Biochemist: The target is the archaeal large ribosomal subunit protein eL20: MSQVKRFRISGEIRKRGENLPFLKEFNAVKSDDAVENLYADLGSRHKARRFEIRVQKVEEVSMGGEQA

The starting binder is a nanobody, numbered sequentially along its chain: EVQLLESGGGEVQPGGSLRLSCAASGFTSSFALSSWYRQAPGKQREWVSTIFDSGSTFYAESVKGRFTISRDNAKNTLYLQMSSLRAEDTAVYYCAKTTRSETYAREEMFEYWGQGTLVTVKP

Co-folded model of the target and the binder:
């Protein structure tokens, strides 16, 4: 069984000359899976296509870790 | 309670430079992201720049290459270095911060706002 981890992804949606920086978190086994979840989430919420989404940083964070 | 205090505004000639500061106090947890906004007379408040706690920075196209956002964690201070200033940069500048671990750099997502500092670029 693979361990589920929590990933924090920062980046921006660049659409029609508008930039919208974001910070999102996803549970996933691998960082690539978290990035795919991000694309699905932003595609659903903002109708953003993959080429409109710039992923800048993906970092693993503590599971269940709330406020620092 | 969390308080944000902007400073460094003033009058400057076109092409000039100013450095704005935003001092934070009263917080118990780190801010996930910090932003500068500005509001020119008679206009809606507009986003200028954002820095994430990770160090990632983002800029509105109208200021990219001229403005630099940064922070000094030892002093709990956010900065905006402005250069090549133009008349259209005249505005009240506000700092805004949030502690939300998931968010967007969108005005309604910010929990804390300063009172603003006026920047006037003379014609």
């Amino acid at each position: 069984m693979s361990q589920v981890k929590r990933f924090r992804i920062s980046g921006e949606i660049r659409k029609r000359g508008e930039n919208l920086p974001f910070l999102k978190e996803f549970n996933a086994v691998k960082s690539d899976d978290a990035v795919e979840n991000l694309y699905a989430d932003l595609g659903s919420r903002h109708k953003a296509r993959r080429f409109e989404i710039r992923v800048q940083k993906v970092e693993e964070v503590s599971m269940g870790g709330e406020q620092a | 309670e969390v308080q944000l205090l902007e400073s460094g505004g003033g009058e400057v000639q076109p092409g000039g430079s100013l450095r704005l500061s935003c001092a934070a106090s009263g917080f118990t947890s780190s801010f996930a992201l910090s932003s500068w906004y500005r509001q020119a007379p008679g206009k809606q408040r507009e986003w200028v720049s954002t820095i994430f706690d990770s160090g990632s920075t983002f800029y509105a196209e109208s200021v990219k290459g001229r403005f630099t956002i940064s922070r000094d964690n030892a002093k709990n201070t956010l900065y905006l270095q402005m250069s090549s200033l133009r008349a259209e940069d005249t505005a009240v500048y506000y700092c805004a911060k949030t502690t939300r671990s998931e968010t967007y750099a969108r005005e309604e997502m910010f929990e804390y706002w300063g009172q603003g500092t006026l920047v006037t670029v003379k014609p």

Structural biologist: All the structures and binding changes here come from computation, not measurement.

Biochemist: The binder's Leu33, in CDR1, has no stable contact with the target. Is p.Leu33Met good or bad for binding?

Structural biologist: Good, by the prediction, so this variant becomes the template for the next swap. Met33 makes no lasting contact either, which leaves the gain unexplained.

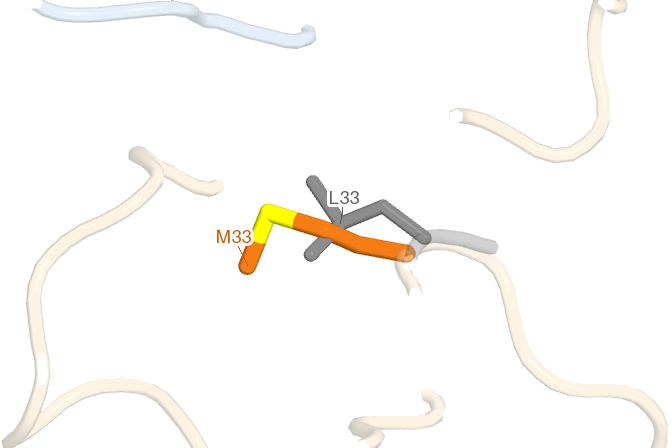
The binder's p.Leu33Met swap, with the old side chain gray and the new one orange; target residues, otherwise blue, are too distant to appear. The close-ups each come from a single predicted structure, whose polar contacts are dashed; some don't hold up in repeat predictions, and the text doesn't count them.

Biochemist: In CDR3, Glu102 forms a salt bridge with target Arg6, lies against Lys24 and the like-charged Glu25, and hydrogen-bonds to Glu25's backbone. Does p.Glu102Trp make a better binder?

Structural biologist: No, a worse one is predicted. Trp102 only grazes target Leu23 and Glu25, and binder Phe52 loses touch with target Ser10. The uncharged ring probably offers too little to replace the salt bridge and hydrogen bond.

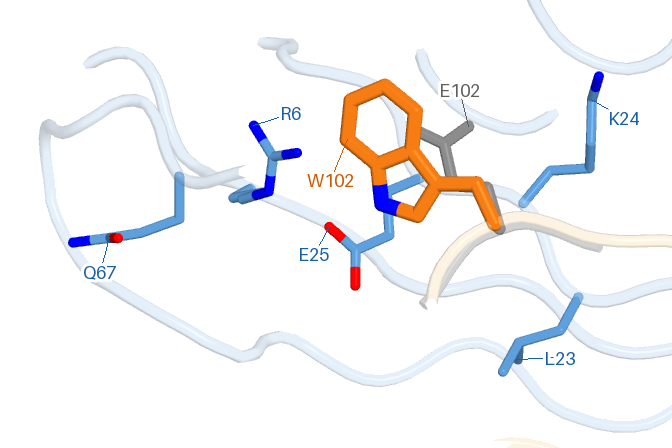
The p.Glu102Trp swap near target Arg6, Leu23, Lys24 and Glu25.

Biochemist: Arg106, also in CDR3, rests on target Leu20. Should p.Arg106Asp be avoided?

Structural biologist: Yes, predicted binding drops. Asp106 hardly reaches that leucine. Arginine's long hydrocarbon stem likely provides packing that a short, charged aspartate cannot.

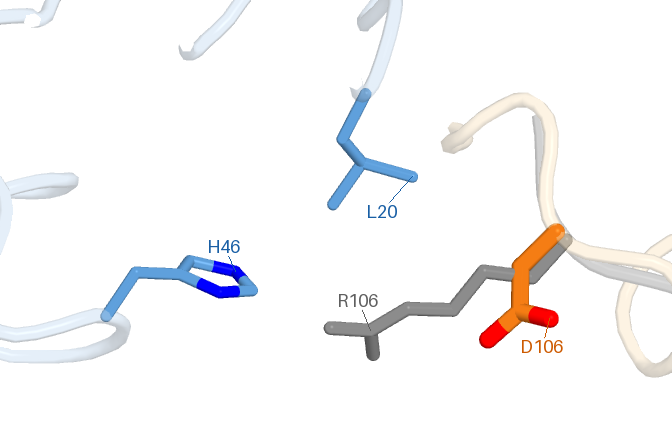
The p.Arg106Asp swap with target Leu20 and His46.

Biochemist: Back at binder Glu102, which pairs with target Arg6, does p.Glu102Asp give the target a stronger partner than the template?

Structural biologist: No, an equivalent one in the model, so glutamate stays. Asp102 forms its salt bridge with target Lys24 instead, keeps the hydrogen bond to Glu25's backbone, and adds a backbone bond with Leu23. The shorter acid seems to trade one positive partner for another.

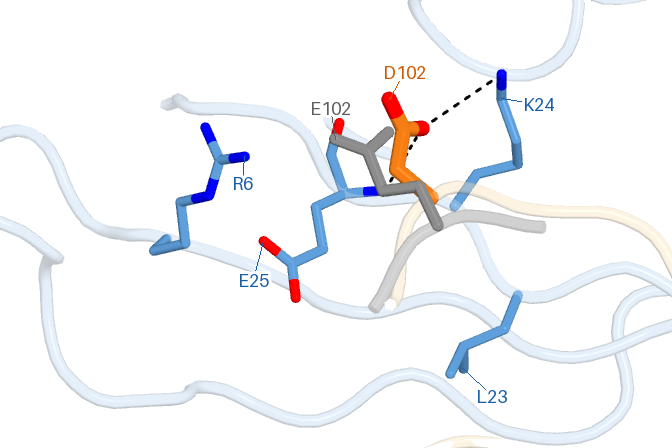
The p.Glu102Asp swap beside target Arg6, Leu23, Lys24 and Glu25.

Biochemist: Phe52, in CDR2, covers target Ser10, Pro21, Phe22 and Leu23. Quick question: does p.Phe52Ile make the nanobody bind better?

Structural biologist: Yes, computed binding goes up, and this becomes the template. Ile52 packs only against target Leu23, while binder Met33 now reaches target Phe22. The binder's Ser54 and Ser56 lose hydrogen bonds to target Lys57 and Ser10, respectively. Perhaps the smaller side chain lets the neighbouring hydrophobic surfaces fit together better, outweighing those losses.

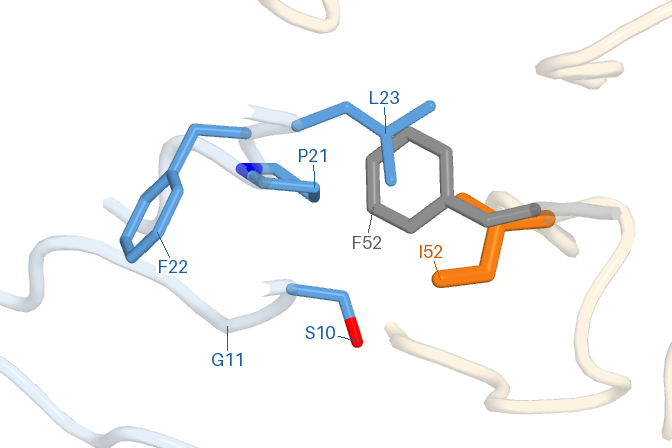
The p.Phe52Ile swap with target Ser10, Pro21, Phe22 and Leu23.

Biochemist: Binder Met33 now sits against target Phe22 and Leu23. Good or bad for binding: p.Met33Phe?

Structural biologist: Bad, according to the prediction. Phe33 keeps both contacts and adds target Pro21, but binder Thr50 loses its own contact with that proline. A rigid ring may crowd a space that flexible methionine adapts to.

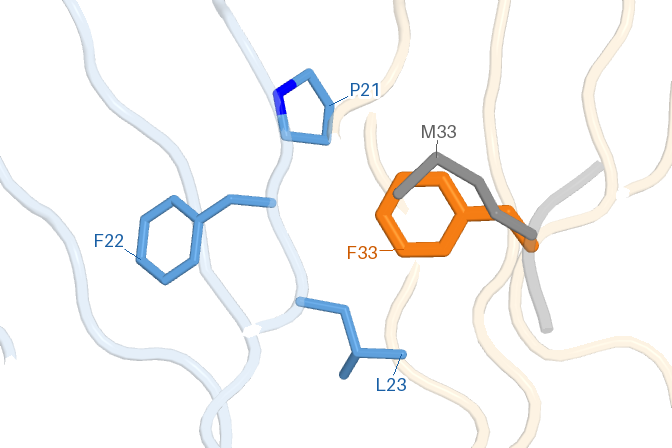
The p.Met33Phe swap near target Pro21, Phe22 and Leu23.

Biochemist: Thr103, in CDR3, leans on target Leu23, and their backbones share a hydrogen bond. Does p.Thr103Val make this a better binder?

Structural biologist: No, it is modelled as a worse one. Val103 preserves both interactions, but binder Tyr104 loses a hydrogen bond to target Lys24. Valine is nearly threonine's shape, so the missing hydroxyl may matter for positioning the loop.

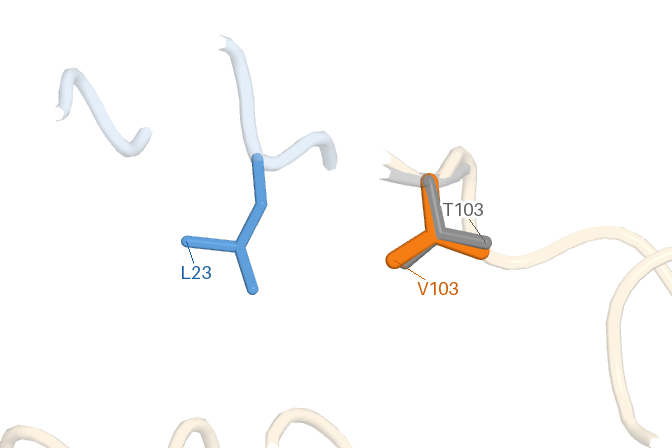
The p.Thr103Val swap beside target Leu23.

Biochemist: Ala105, in the same loop, touches target Pro21 and makes a backbone-to-backbone hydrogen bond with it. Should p.Ala105Val be avoided?

Structural biologist: Yes, predicted binding falls sharply. Val105 retains both interactions, while binder Thr50 comes away from that proline. With the backbones so close, there is probably little room for two extra methyl groups.

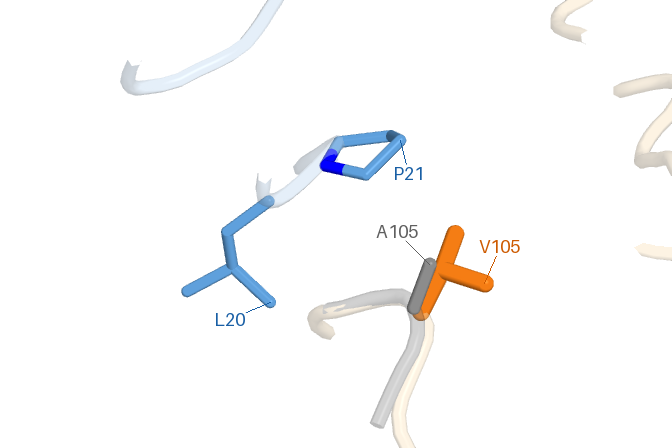
The p.Ala105Val swap with target Leu20 and Pro21.

Biochemist: CDR3's Ser101 only brushes target Arg8, Leu23 and Glu25. Can you tell me whether p.Ser101Tyr gives the target a stronger partner?

Structural biologist: The prediction is a weaker one. Yet Tyr101 packs against target Arg8 and Leu23, binder Ile52 reaches target Ser10, and the binder's Ser54 and Ser56 regain their hydrogen bonds. These added contacts don't explain the decline.

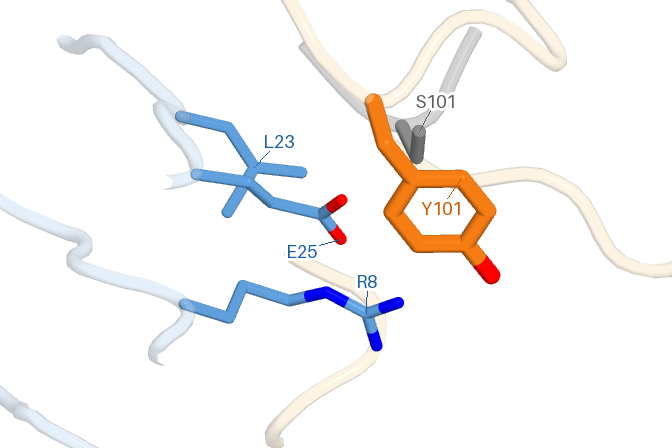
The p.Ser101Tyr swap near target Arg8, Leu23 and Glu25.

Biochemist: With Ile52 in the template, binder Glu102 still pairs with target Arg6 and bonds to Glu25's backbone. Does p.Glu102Trp improve binding in this setting?

Structural biologist: No, it is again expected to bind worse. Trp102 lies against target Lys24 but makes neither polar interaction. Since aspartate is tolerated, a negative charge appears to be what counts here.

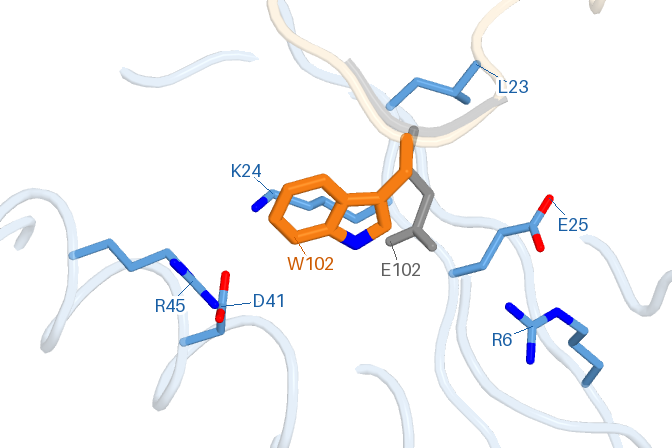
The p.Glu102Trp swap with target Arg6, Leu23, Lys24, Glu25, Asp41 and Arg45.

Biochemist: Binder Thr103 has both packing and a backbone bond with target Leu23. Is p.Thr103Asp good or bad for binding?

Structural biologist: Very bad, in the model. Asp103 holds the backbone bond but loses the packing, and binder Met33 separates from target Phe22. A charge beside this hydrophobic patch is likely costly. Given valine's result too, threonine may suit the spot by offering both a methyl and an uncharged hydroxyl.

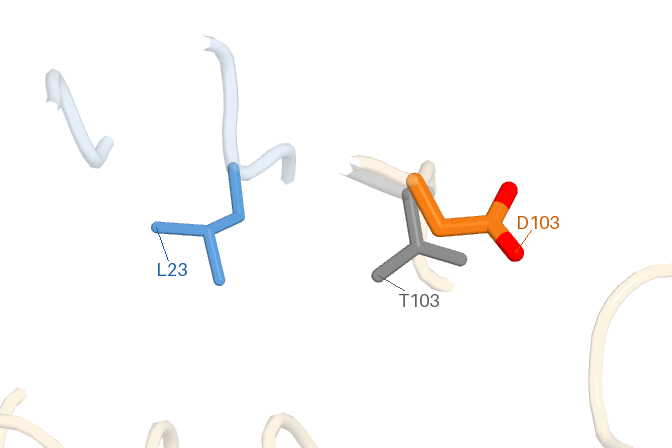
The p.Thr103Asp swap beside target Leu23.

Biochemist: Ser56, in CDR2, makes only glancing contact with target Ser10, Gln56 and Lys57. Does p.Ser56Ile make a better binder?

Structural biologist: Yes, it is predicted to, and the template takes on this swap. Ile56 settles against target Gln56 and Lys57. Both are polar at their tips, but their carbon stems plausibly give a larger hydrophobic side chain a surface to cover.

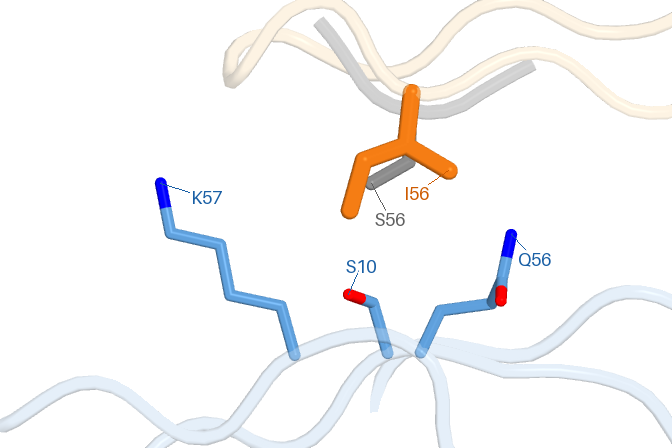
The p.Ser56Ile swap near target Ser10, Gln56 and Lys57.

Biochemist: CDR2's Thr50 rests on target Pro21. Is p.Thr50Tyr one to avoid?

Structural biologist: Yes, computed binding drops steeply. Tyr50 still meets the proline, but binder Met33 loses target Phe22. Target Asn19 also loses its packing with binder Trp47 and its backbone hydrogen bond with binder Tyr59. The bulky ring may wedge the surfaces apart.

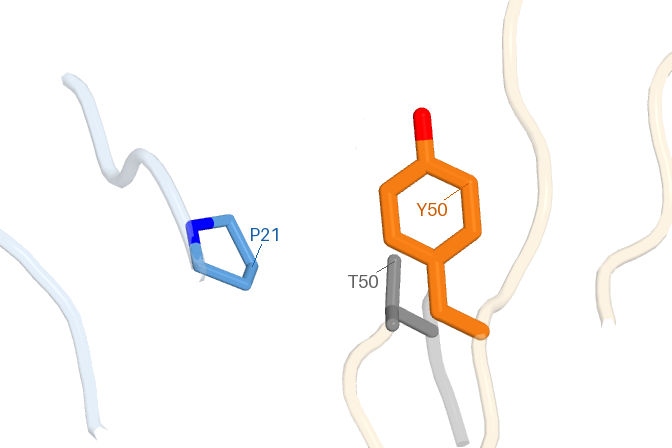
The p.Thr50Tyr swap with target Pro21.

Biochemist: In this template, Met33 contacts target Pro21, Phe22 and Leu23. Would p.Met33Val give the target a stronger partner?

Structural biologist: No, a weaker one is predicted. Val33 just skims target Leu23, and binder Thr103 stops packing against that leucine. Valine seems too short and phenylalanine too bulky, while methionine combines reach with flexibility.

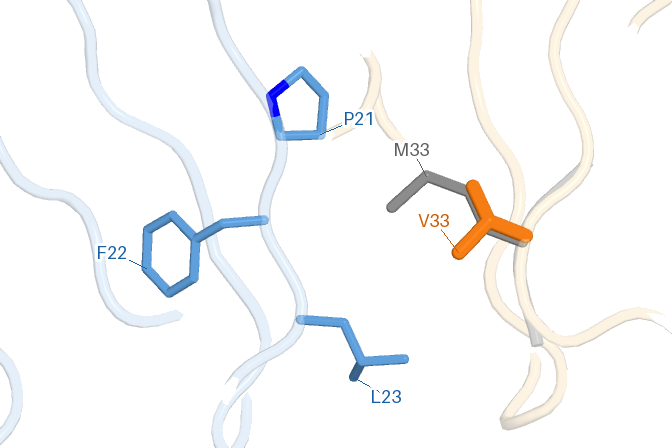
The p.Met33Val swap near target Pro21, Phe22 and Leu23.

Biochemist: Thr99, in CDR3, has no persistent target contact. Briefly, does p.Thr99Ile improve binding?

Structural biologist: No, modelled binding stays about the same, so the template keeps threonine. Ile99 has no stable contact either. In the binder's framework, Glu61 loses a salt bridge with target Arg14, while Lys64 is no longer near that same positive charge. The lost attraction and repulsion might offset each other.

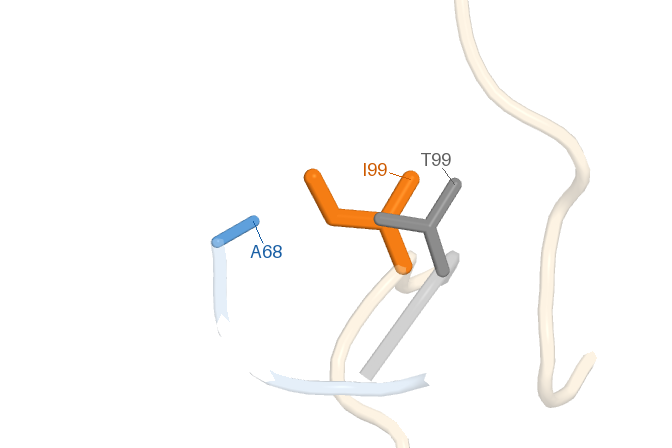
The p.Thr99Ile swap with target Ala68.

Biochemist: Phe58, in CDR2, lies across target Gly11, Glu12, Pro21 and Gln56. Good or bad for binding: p.Phe58Ser?

Structural biologist: Bad, the prediction says. Ser58 gains a hydrogen bond to target Glu12 but gives up the ring's packing. A small polar group probably cannot make up for that much buried surface.

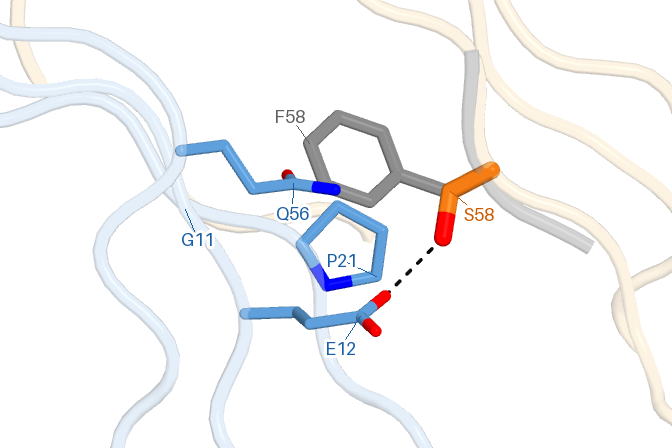
The p.Phe58Ser swap beside target Gly11, Glu12, Pro21 and Gln56.

Biochemist: Which variant ranks best overall?

Structural biologist: The one carrying p.Leu33Met + p.Phe52Ile + p.Ser56Ile. It is predicted to bind far better than the start, and its interface is modelled with confidence. Its sequence is: EVQLLESGGGEVQPGGSLRLSCAASGFTSSFAMSSWYRQAPGKQREWVSTIIDSGITFYAESVKGRFTISRDNAKNTLYLQMSSLRAEDTAVYYCAKTTRSETYAREEMFEYWGQGTLVTVKP

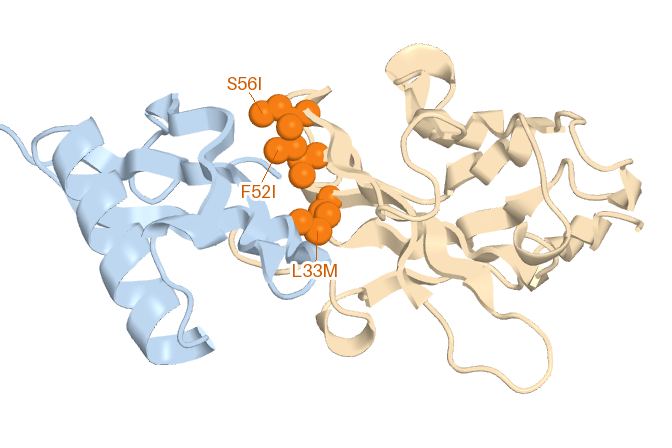
The whole final complex, with the target pale blue, the binder pale orange and the side chains that differ from the start as orange spheres.

Biochemist: So what does this target want from a binder?

Structural biologist: The predictions favor a close fit along the target strand from Asn19 to Glu25. In CDR3, Thr103 and a small Ala105 pair their backbones with target Leu23 and Pro21. Binder Tyr104 and the long Arg106 both cover target Leu20 and hydrogen-bond to target His46. Binder position 102 does best with an acid, either glutamate or aspartate, facing target Arg6 or Lys24.

Alongside that loop, they favor hydrophobic binder residues matched to the space: flexible Met33 over target Pro21 to Leu23, compact Ile52 on target Leu23, Ile56 against target Gln56 and Lys57, and aromatic Phe58 over target Gly11, Glu12 and Pro21. The binder's Trp47 and Tyr59 hold target Asn19, and its Asp53 and Glu61 pair with target Arg8 and Arg14, although no swap tests these positions or Tyr104.

On the binder, the predictions argue most strongly against added bulk at 50 or 105, both beside target Pro21, and against a negative charge at 103. They also disfavor large rings at 33, 101 and 102, valine at 103, and short side chains at 33, 58 and 106.